# Shaping a minibinder against arginine phosphatase

A tryptophan stands out on a surface loop of arginine phosphatase from Cyclorrhapha, the target of this tutorial. A tyrosine and a phenylalanine on another loop add to the aromatic surface, and polar residues lie around it. A helical minibinder of 92 residues is modelled across this site.

Target sequence: MKVLFVCIGNTCRSPMAEAILKHLVVKRNLQDWYVDSAGLRSWNVGLEPQARGQQLLKQHGLKTNHLGRMISAQDFYDFDYIFAMDNSNLLELEHMAASLTPSPTCKIQLLGSYIGRKEDEIIEDPYFIQGMGGFNAAYLQILESCERFLQHYKSDDKELSLGS

Starting binder sequence: LSEKFKVTDDFIDGLEEELLRIAERDNPSDKDEVRYFIKELKKMLKDGSSKAEIAKHVLDQADRLKNKNLSDFLLLFAAMMAYGNDYDKFYQ

Backbone model:
Amino acid sequence: MKVLFVCIGNTCRSPMAEAILKHLVVKRNLQDWYVDSAGLRSWNVGLEPQARGQQLLKQHGLKTNHLGRMISAQDFYDFDYIFAMDNSNLLELEHMAASLTPSPTCKIQLLGSYIGRKEDEIIEDPYFIQGMGGFNAAYLQILESCERFLQHYKSDDKELSLGS
Amino acid sequence: LSEKFKVTDDFIDGLEEELLRIAERDNPSDKDEVRYFIKELKKMLKDGSSKAEIAKHVLDQADRLKNKNLSDFLLLFAAMMAYGNDYDKFYQ
Repeated sequence: MKVLFVCIGNTCRSPMAEAILKHLVVKRNLQDWYVDSAGLRSWNVGLEPQARGQQLLKQHGLKTNHLGRMISAQDFYDFDYIFAMDNSNLLELEHMAASLTPSPTCKIQLLGSYIGRKEDEIIEDPYFIQGMGGFNAAYLQILESCERFLQHYKSDDKELSLGS
Repeated sequence: LSEKFKVTDDFIDGLEEELLRIAERDNPSDKDEVRYFIKELKKMLKDGSSKAEIAKHVLDQADRLKNKNLSDFLLLFAAMMAYGNDYDKFYQ
């Protein structure tokens, strides 16, 4: 399974999501998973994630060595899932995918849709929110989304097994 | 952000921090232009300029900047000021 998290800058939300899912995959002893993150803009290319995001991950016993990168056309063919954080990300990703030939088969979705509550499905950009509150909110939404995504994946895998 | 949070010195400090980080990576000589722009924004806030006046000044600066990364980041800032959580409407 190959999963790519995308936000606008690859600065805050998507590197946190990458670190969280990597941890959950290892904790659940899942094999053959690849997790990465990327941005829709280049302002953080080659730079570390925002310090508040790194601090929050460290408080939860997690870390990231990710350096910012832009999403590429090849990513739409290399990943099974591409997760957007908000509607702006989703619209840009869908537009990019629609311009590609052959049409990619990856699933492009809002990460927060797995929470199952409409009011929580948008993982808001915490960058211009002062302090840690925005980052804490994004972390919890990402964690719940990733846990429910893994439950959804397990249910589909069980259905395939029953079909054989 | 425009409804839930006011434009404050703290938001402008966050903007300055990121603009200086981008300038340092791309072209450190741009840091002086960044600092001057931030000083202008803080003065506008102190003088009671409206959100609309501040947003227009941010957009004018984005148009003037040759560094695409600085310009794109200012466009995000302006979008958050104008639309908050619905900033995707800015990029439509």

All structures and effects described here are predictions from a structural model, plausible but untested by experiment. Each round compares a variant with the parent, meaning the best design so far, and its substitutions are carried forward only if it improves on that parent.

## Around the target's tryptophan

On helix 4 of the binder, Asp72 rests against the target's Arg41 and Trp43, while Phe73 meets the target's Trp43, Tyr127 and Phe128. What happens to binding with glutamate in place of Asp72 and tyrosine in place of Phe73?

Predicted binding becomes weaker. The variant cannot be placed reliably on the target, so there are no new contacts to read. Both substitutions look conservative, and this round cannot separate their effects.

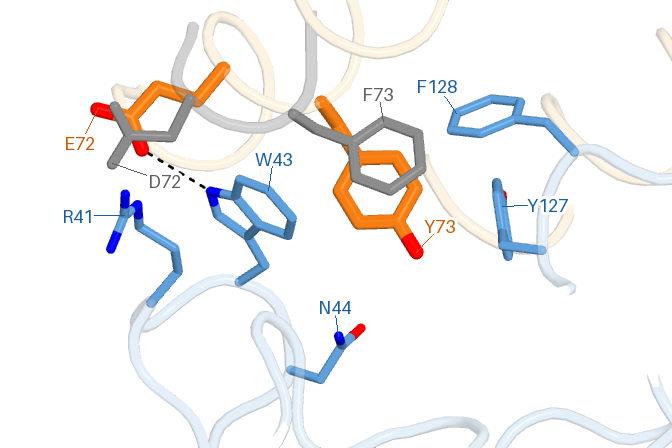
Glutamate in place of binder Asp72 and tyrosine in place of Phe73, with old side chains gray, new ones orange, and target Arg41, Trp43, Asn44, Tyr127 and Phe128 blue. Throughout, dashed lines are the polar contacts of just the one model drawn; only those that persist from model to model count as bonds in the text.

Is binding worse or better with only tyrosine in place of Phe73, the binder residue that sits among those target rings?

Far worse, according to the prediction, and again the complex has no dependable geometry. Tyrosine adds just a hydroxyl, which may crowd its neighbors or be buried without a hydrogen-bond partner. Why the loss is milder alongside Glu72 remains unexplained.

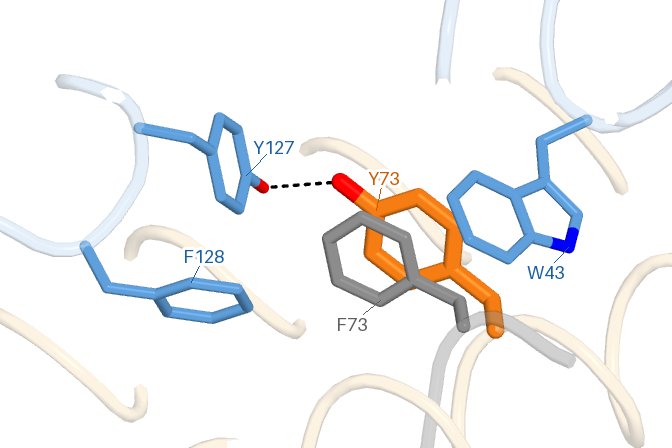
Tyrosine in place of binder Phe73, with target Trp43, Tyr127 and Phe128.

What is the verdict on threonine in place of Asp72, the binder's acidic residue beside target Arg41 and Trp43?

Unfavorable: binding is expected to weaken, and the binder's position is uncertain. Threonine removes a negative charge near an arginine, and its branched side chain is an awkward fit for helices. Either could contribute.

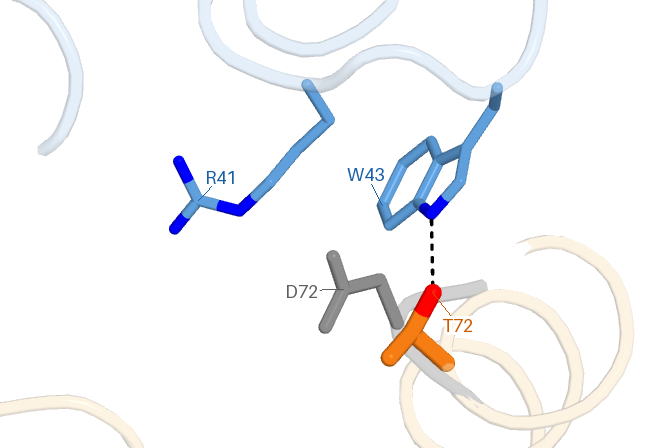
Threonine in place of binder Asp72, with target Arg41 and Trp43.

The binder's Arg25, on helix 1, hydrogen-bonds to the backbone of target Trp43 and Val45 and lies against Trp43 and Leu47. Leu1, at the tip of the binder chain, has no lasting contact. Do tryptophan in place of Leu1 and phenylalanine in place of Arg25 improve recognition of the target?

No; predicted recognition is about the same, and the starting design remains the parent. Neither new ring holds steadily to the target. Some helix 4 contacts fade, but binder Arg21 and the backbone of Asn69 gain hydrogen bonds to target Trp43, and binder Asp72 forms a salt bridge with target Arg41. These adjustments may offset the missing arginine.

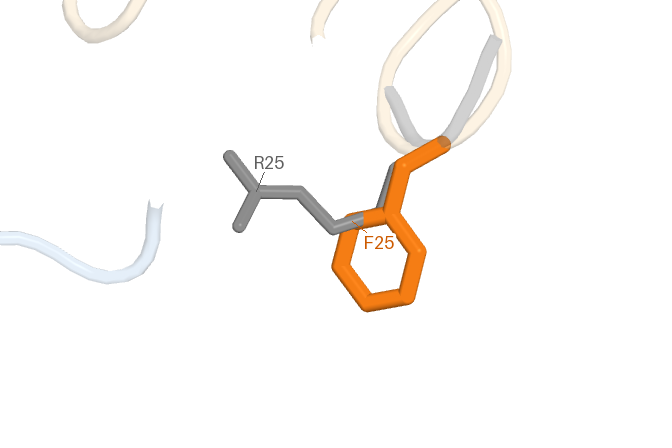
Phenylalanine in place of binder Arg25, with the old binder laid onto the new pose and no target residue near enough to draw.

Within helix 4, the binder's Leu76 fits against target Ile8, Trp43 and Phe128. What consequence does proline in place of Leu76 have?

Modelled binding becomes far weaker, with no trustworthy arrangement of the two proteins. Proline lacks the backbone hydrogen that a helix needs for its internal bonds, so it probably distorts helix 4 as well as giving up the leucine's hydrophobic contact.

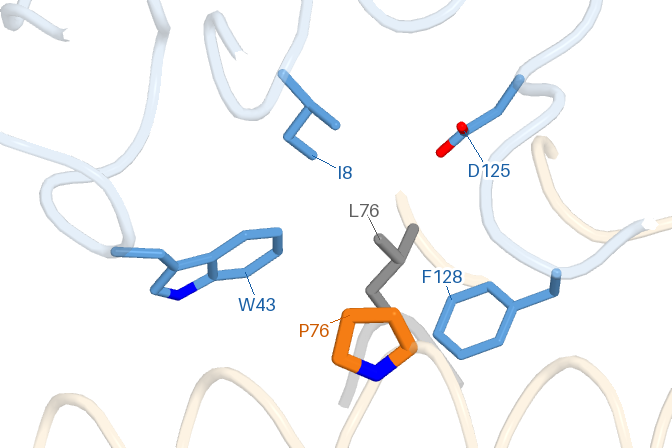
Proline in place of binder Leu76, with target Ile8, Trp43, Asp125 and Phe128.

Is binding worse or better with tyrosine in place of Leu76, facing the same hydrophobic patch of the target?

Far better, the model predicts, and this variant becomes the parent. Binder Tyr76 keeps the contacts with target Ile8, Trp43 and Phe128, and also reaches Asp125 to form a hydrogen bond. The ring seems to suit the nonpolar surface while the hydroxyl finds an acceptor at its edge. Compare binder position 73: the value of a tyrosine depends on its surroundings.

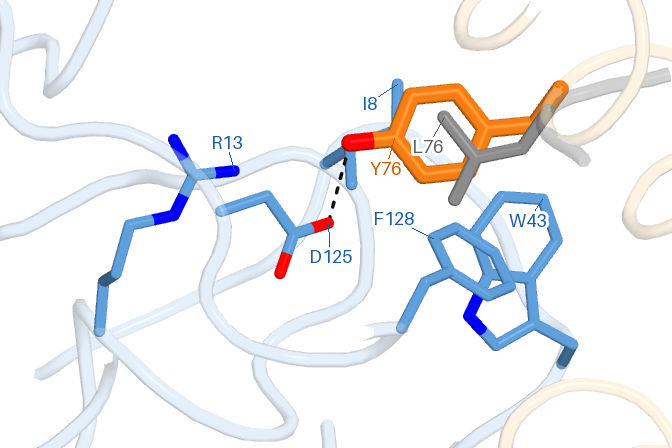
Tyrosine in place of binder Leu76, with target Ile8, Arg13, Trp43, Asp125 and Phe128.

## Along the backbone of the tryptophan loop

In this parent, binder Arg25 still bonds to the backbone of target Trp43 and Val45 and leans on Trp43 and Leu47. What is the verdict on methionine in place of Arg25?

Unfavorable, with weaker predicted binding. Methionine touches target Trp43 but cannot donate the arginine's hydrogen bonds, a likely cause of the drop. Binder Arg21 also loses its bond to the backbone of target Glu48.

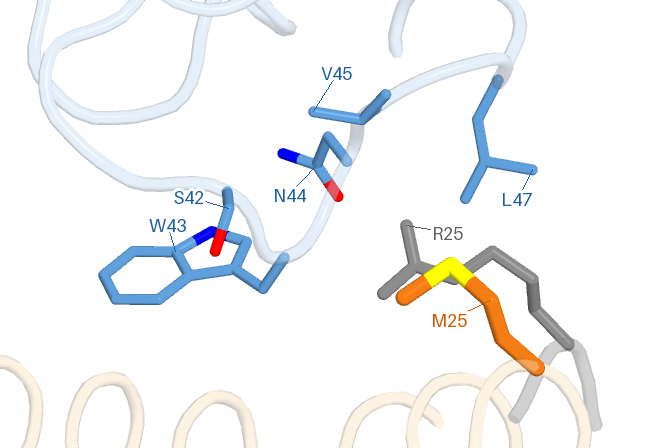
Methionine in place of binder Arg25, with target Ser42, Trp43, Asn44, Val45 and Leu47.

The binder's Asn69, on helix 4, hydrogen-bonds to target Ser42 and touches Trp43, while its Tyr91, on helix 5, only grazes target Arg41. Does recognition improve with glutamine in place of both Asn69 and Tyr91?

No, computed recognition worsens greatly. Binder Gln69 bonds to target Ser42 and the Trp43 backbone, and binder Gln91 bonds to target Ser88 and touches Leu91. Meanwhile, binder Arg25 and Tyr76 lose their packing against target Trp43 and Asp125, respectively. These contacts do not explain so large a loss, and neither substitution can be singled out.

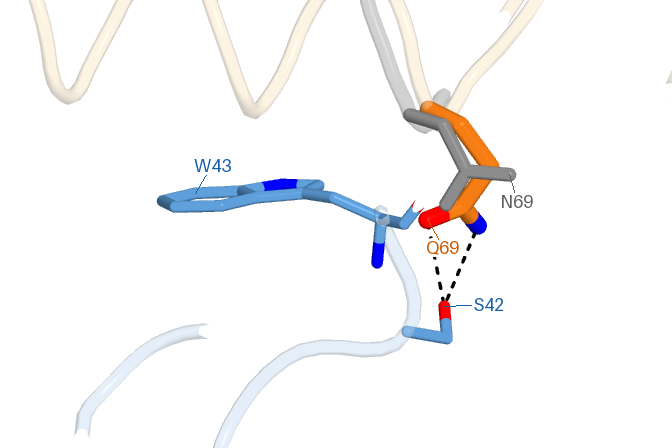
Glutamine in place of binder Asn69, with target Ser42 and Trp43.

What happens with leucine in place of Arg25, the binder side chain that bonds to the backbone of this target loop?

Predicted binding becomes far weaker. Leucine only brushes target Trp43, and amid other shifts binder Phe73 loses contact with target Tyr127. The arginine's reach and hydrogen bonds appear valuable in this parent. Its removal is tolerated in the phenylalanine round, but that variant has a different parent, a second substitution and a possibly compensating salt bridge.

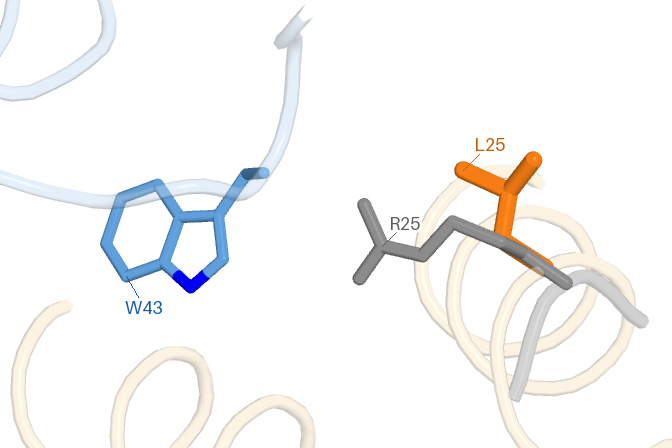
Leucine in place of binder Arg25, with target Trp43 and the old binder laid onto the new pose.

## The target's helical edge

On helix 5, the binder's Asp88 lies against Ser88 and Leu91 in a helix of the target. Is binding worse or better with histidine in place of Asp88?

Better, by prediction, so His88 joins Tyr76 in the parent. The histidine keeps both neighbors and hydrogen-bonds to target Ser88 through its side chain and backbone. Nearby, the backbone of binder Asn85 also bonds to that serine, and binder Tyr87 gains contact with target Ile8. A ring that can both pack and hydrogen-bond plausibly suits this mixed surface.

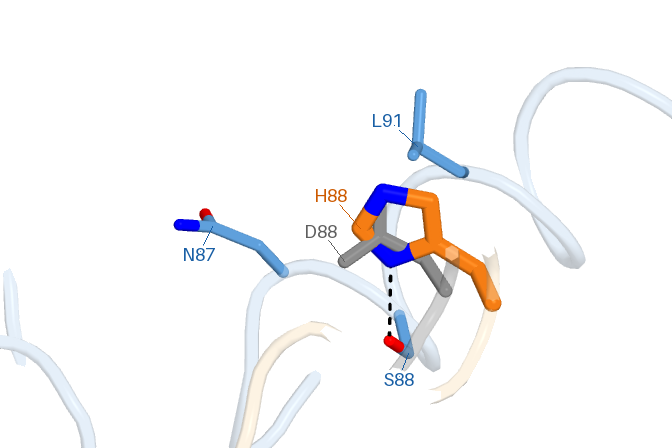
Histidine in place of binder Asp88, with target Asn87, Ser88 and Leu91.

The binder's loop residue Asn85 touches target Ile122 and Glu124, bonding to Glu124 with its side chain and to target Ser88 with its backbone. What is the verdict on leucine in place of Asn85?

Indifferent: no real change is predicted, and the parent stays. Leucine keeps the packing and the backbone bond but loses the bond to target Glu124, which suggests that this bond adds little or that nonpolar contact makes up for it.

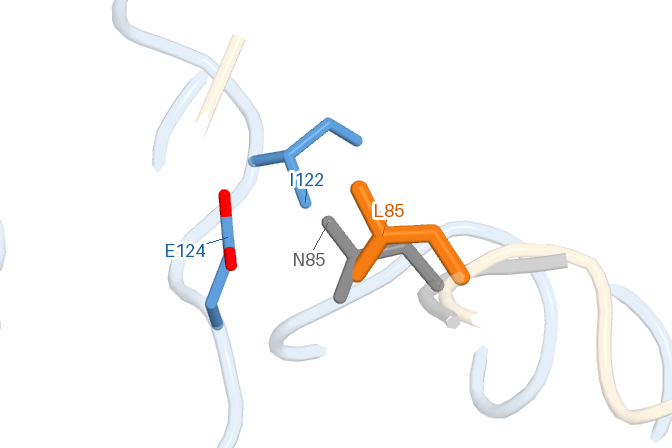
Leucine in place of binder Asn85, with target Ile122 and Glu124.

Binder Tyr87, on helix 5, rests on target Ile8 and Ser88 and hydrogen-bonds to Asn89, while binder Tyr91 skims target Arg41. Do glutamate in place of Tyr87 and glutamine in place of Tyr91 improve recognition?

No, recognition is expected to worsen. Glu87 only grazes target Asn87, and Gln91 makes glancing contact with target Arg41, Leu91 and Glu92. Binder Asn85 and His88 lose their hydrogen bonds to target Ser88. This whole edge seems to loosen, though either substitution could be responsible.

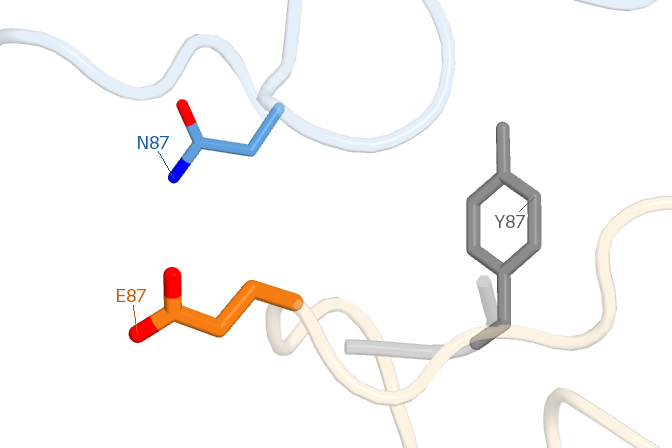
Glutamate in place of binder Tyr87, with target Asn87 and the old binder laid onto the new pose.

What consequence does asparagine in place of Tyr87 have on its own, where the binder's ring spans target Ile8, Ser88 and Asn89?

Binding becomes weaker in the model. The asparagine scarcely reaches target Ser88 and makes neither the Ile8 contact nor the Asn89 bond. Polarity alone is apparently insufficient here: the ring probably supplies both a packing surface and the length to deliver a hydroxyl.

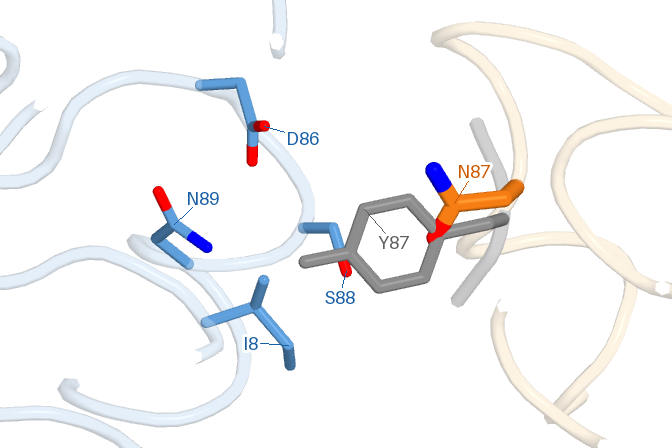
Asparagine in place of binder Tyr87, with target Ile8, Asp86, Ser88 and Asn89.

## The target's tyrosine and phenylalanine loop

On helix 1, binder Phe11 contacts target Tyr127 and Phe128, and binder Glu18 also lies against Tyr127. Is binding worse or better with histidine in place of Phe11 and glutamine in place of Glu18?

Predicted binding is better, and both substitutions pass into the parent. His11 stays against target Phe128 and hydrogen-bonds to its backbone. Gln18 stays against target Tyr127, bonds to it through the binder backbone, and adds a side-chain bond to target Asn44. Gaining polar links while keeping some packing may explain the improvement, but the credit belongs to the pair.

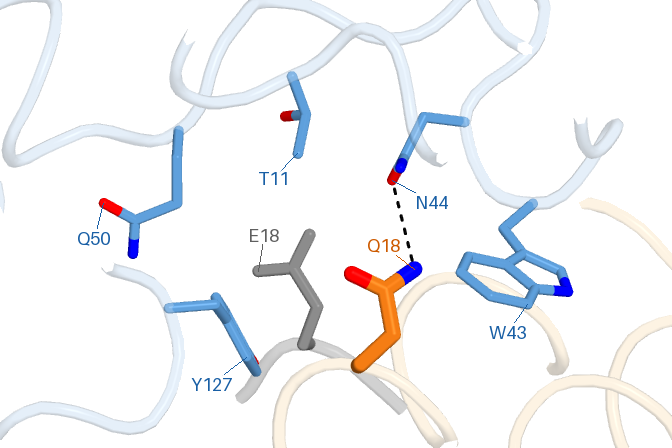
Glutamine in place of binder Glu18, with target Thr11, Trp43, Asn44, Gln50 and Tyr127.

Binder Phe73 still sits among target Trp43, Tyr127 and Phe128. What is the verdict on histidine in place of Phe73?

Unfavorable: computed binding is weaker. Of those target rings, histidine touches only Trp43, and binder Arg21 loses its bond to target Asn44. The smaller, more polar ring seems unable to bridge the two aromatic loops.

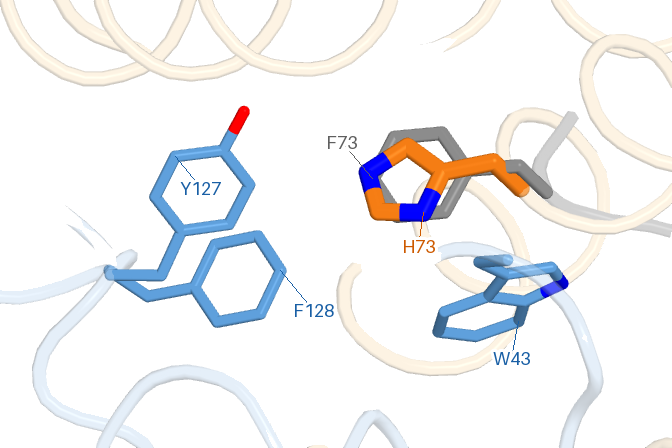
Histidine in place of binder Phe73, with target Trp43, Tyr127 and Phe128.

The binder's Asp10, on helix 1, touches target Gln130 and hydrogen-bonds to it. Does glutamate in place of Asp10 improve recognition?

No; modelled recognition is essentially unaffected, and the parent keeps its aspartate. Glutamate retains the contact without the hydrogen bond. At the rim of an interface, where water competes for polar groups, such a bond may be worth little.

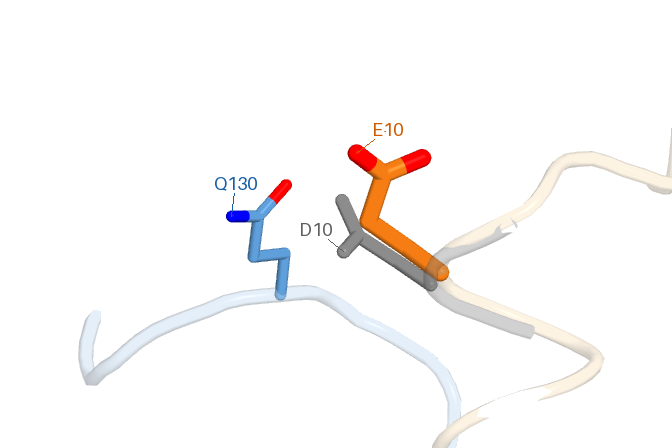
Glutamate in place of binder Asp10, with target Gln130.

Binder Phe73 bridges the target's aromatic loops, and binder Asn85 bonds to target Glu124 and Ser88. What happens with lysine in place of Phe73 and leucine in place of Asn85?

Binding is predicted to become far weaker. Lys73 touches only Trp43 on the target, and the backbone of binder Gln18 loses its bond to target Tyr127. Leu85 again lies against target Ile122 and Glu124 and keeps its backbone bond to Ser88. Since that leucine alone is neutral in an earlier parent, the likelier cause is the lysine, which brings a charge into an aromatic cluster.

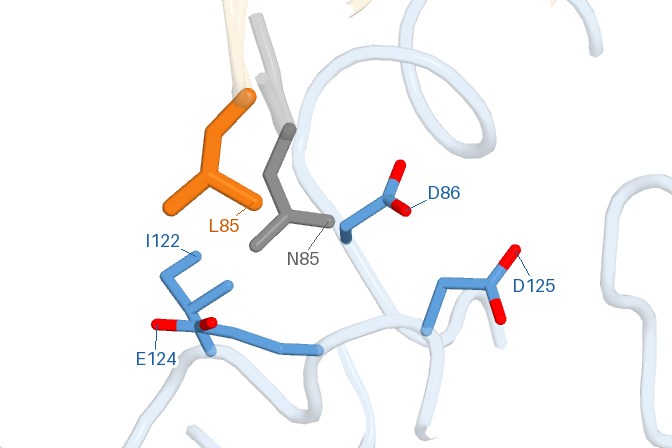
Leucine in place of binder Asn85, with target Asp86, Ile122, Glu124 and Asp125.

## The interface as a whole

The best design of the series carries histidine in place of Phe11, glutamine in place of Glu18, tyrosine in place of Leu76 and histidine in place of Asp88. Its predicted binding is far better than that of the start, and its interface is modelled with confidence.

Final binder sequence: LSEKFKVTDDHIDGLEEQLLRIAERDNPSDKDEVRYFIKELKKMLKDGSSKAEIAKHVLDQADRLKNKNLSDFLLYFAAMMAYGNDYHKFYQ

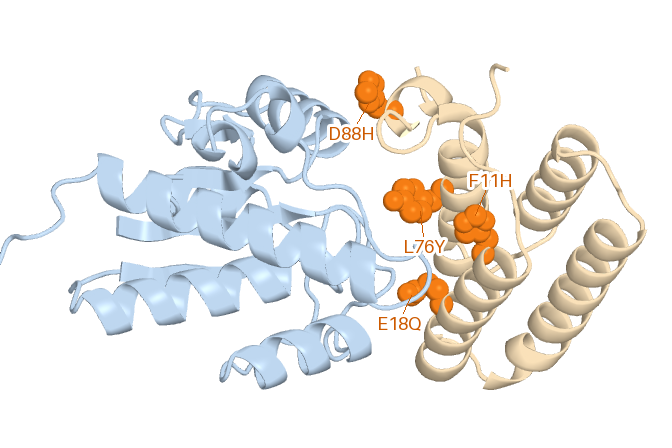
The whole final complex, with the target pale blue, the binder pale orange and the side chains that differ from the start as orange spheres.

At the center, the predictions favor aromatic side chains on binder helix 4. Phenylalanine at position 73 spans target Trp43, Tyr127 and Phe128, while tyrosine at 76 combines hydrophobic packing with a hydrogen bond to target Asp125.

Around this core, they favor side chains that both pack and hydrogen-bond. On the binder, these are Arg25 against the backbone of the tryptophan loop, Tyr87 and His88 against the target's helix, and the His11 and Gln18 pair beside target Phe128 and Tyr127. Binder positions 10 and 85 tolerate glutamate and leucine, respectively.

The predictions argue against proline within binder helix 4, polar or charged groups at 73, threonine at 72, methionine or leucine at 25, a short polar side chain at 87, and glutamines at 69 and 91 together.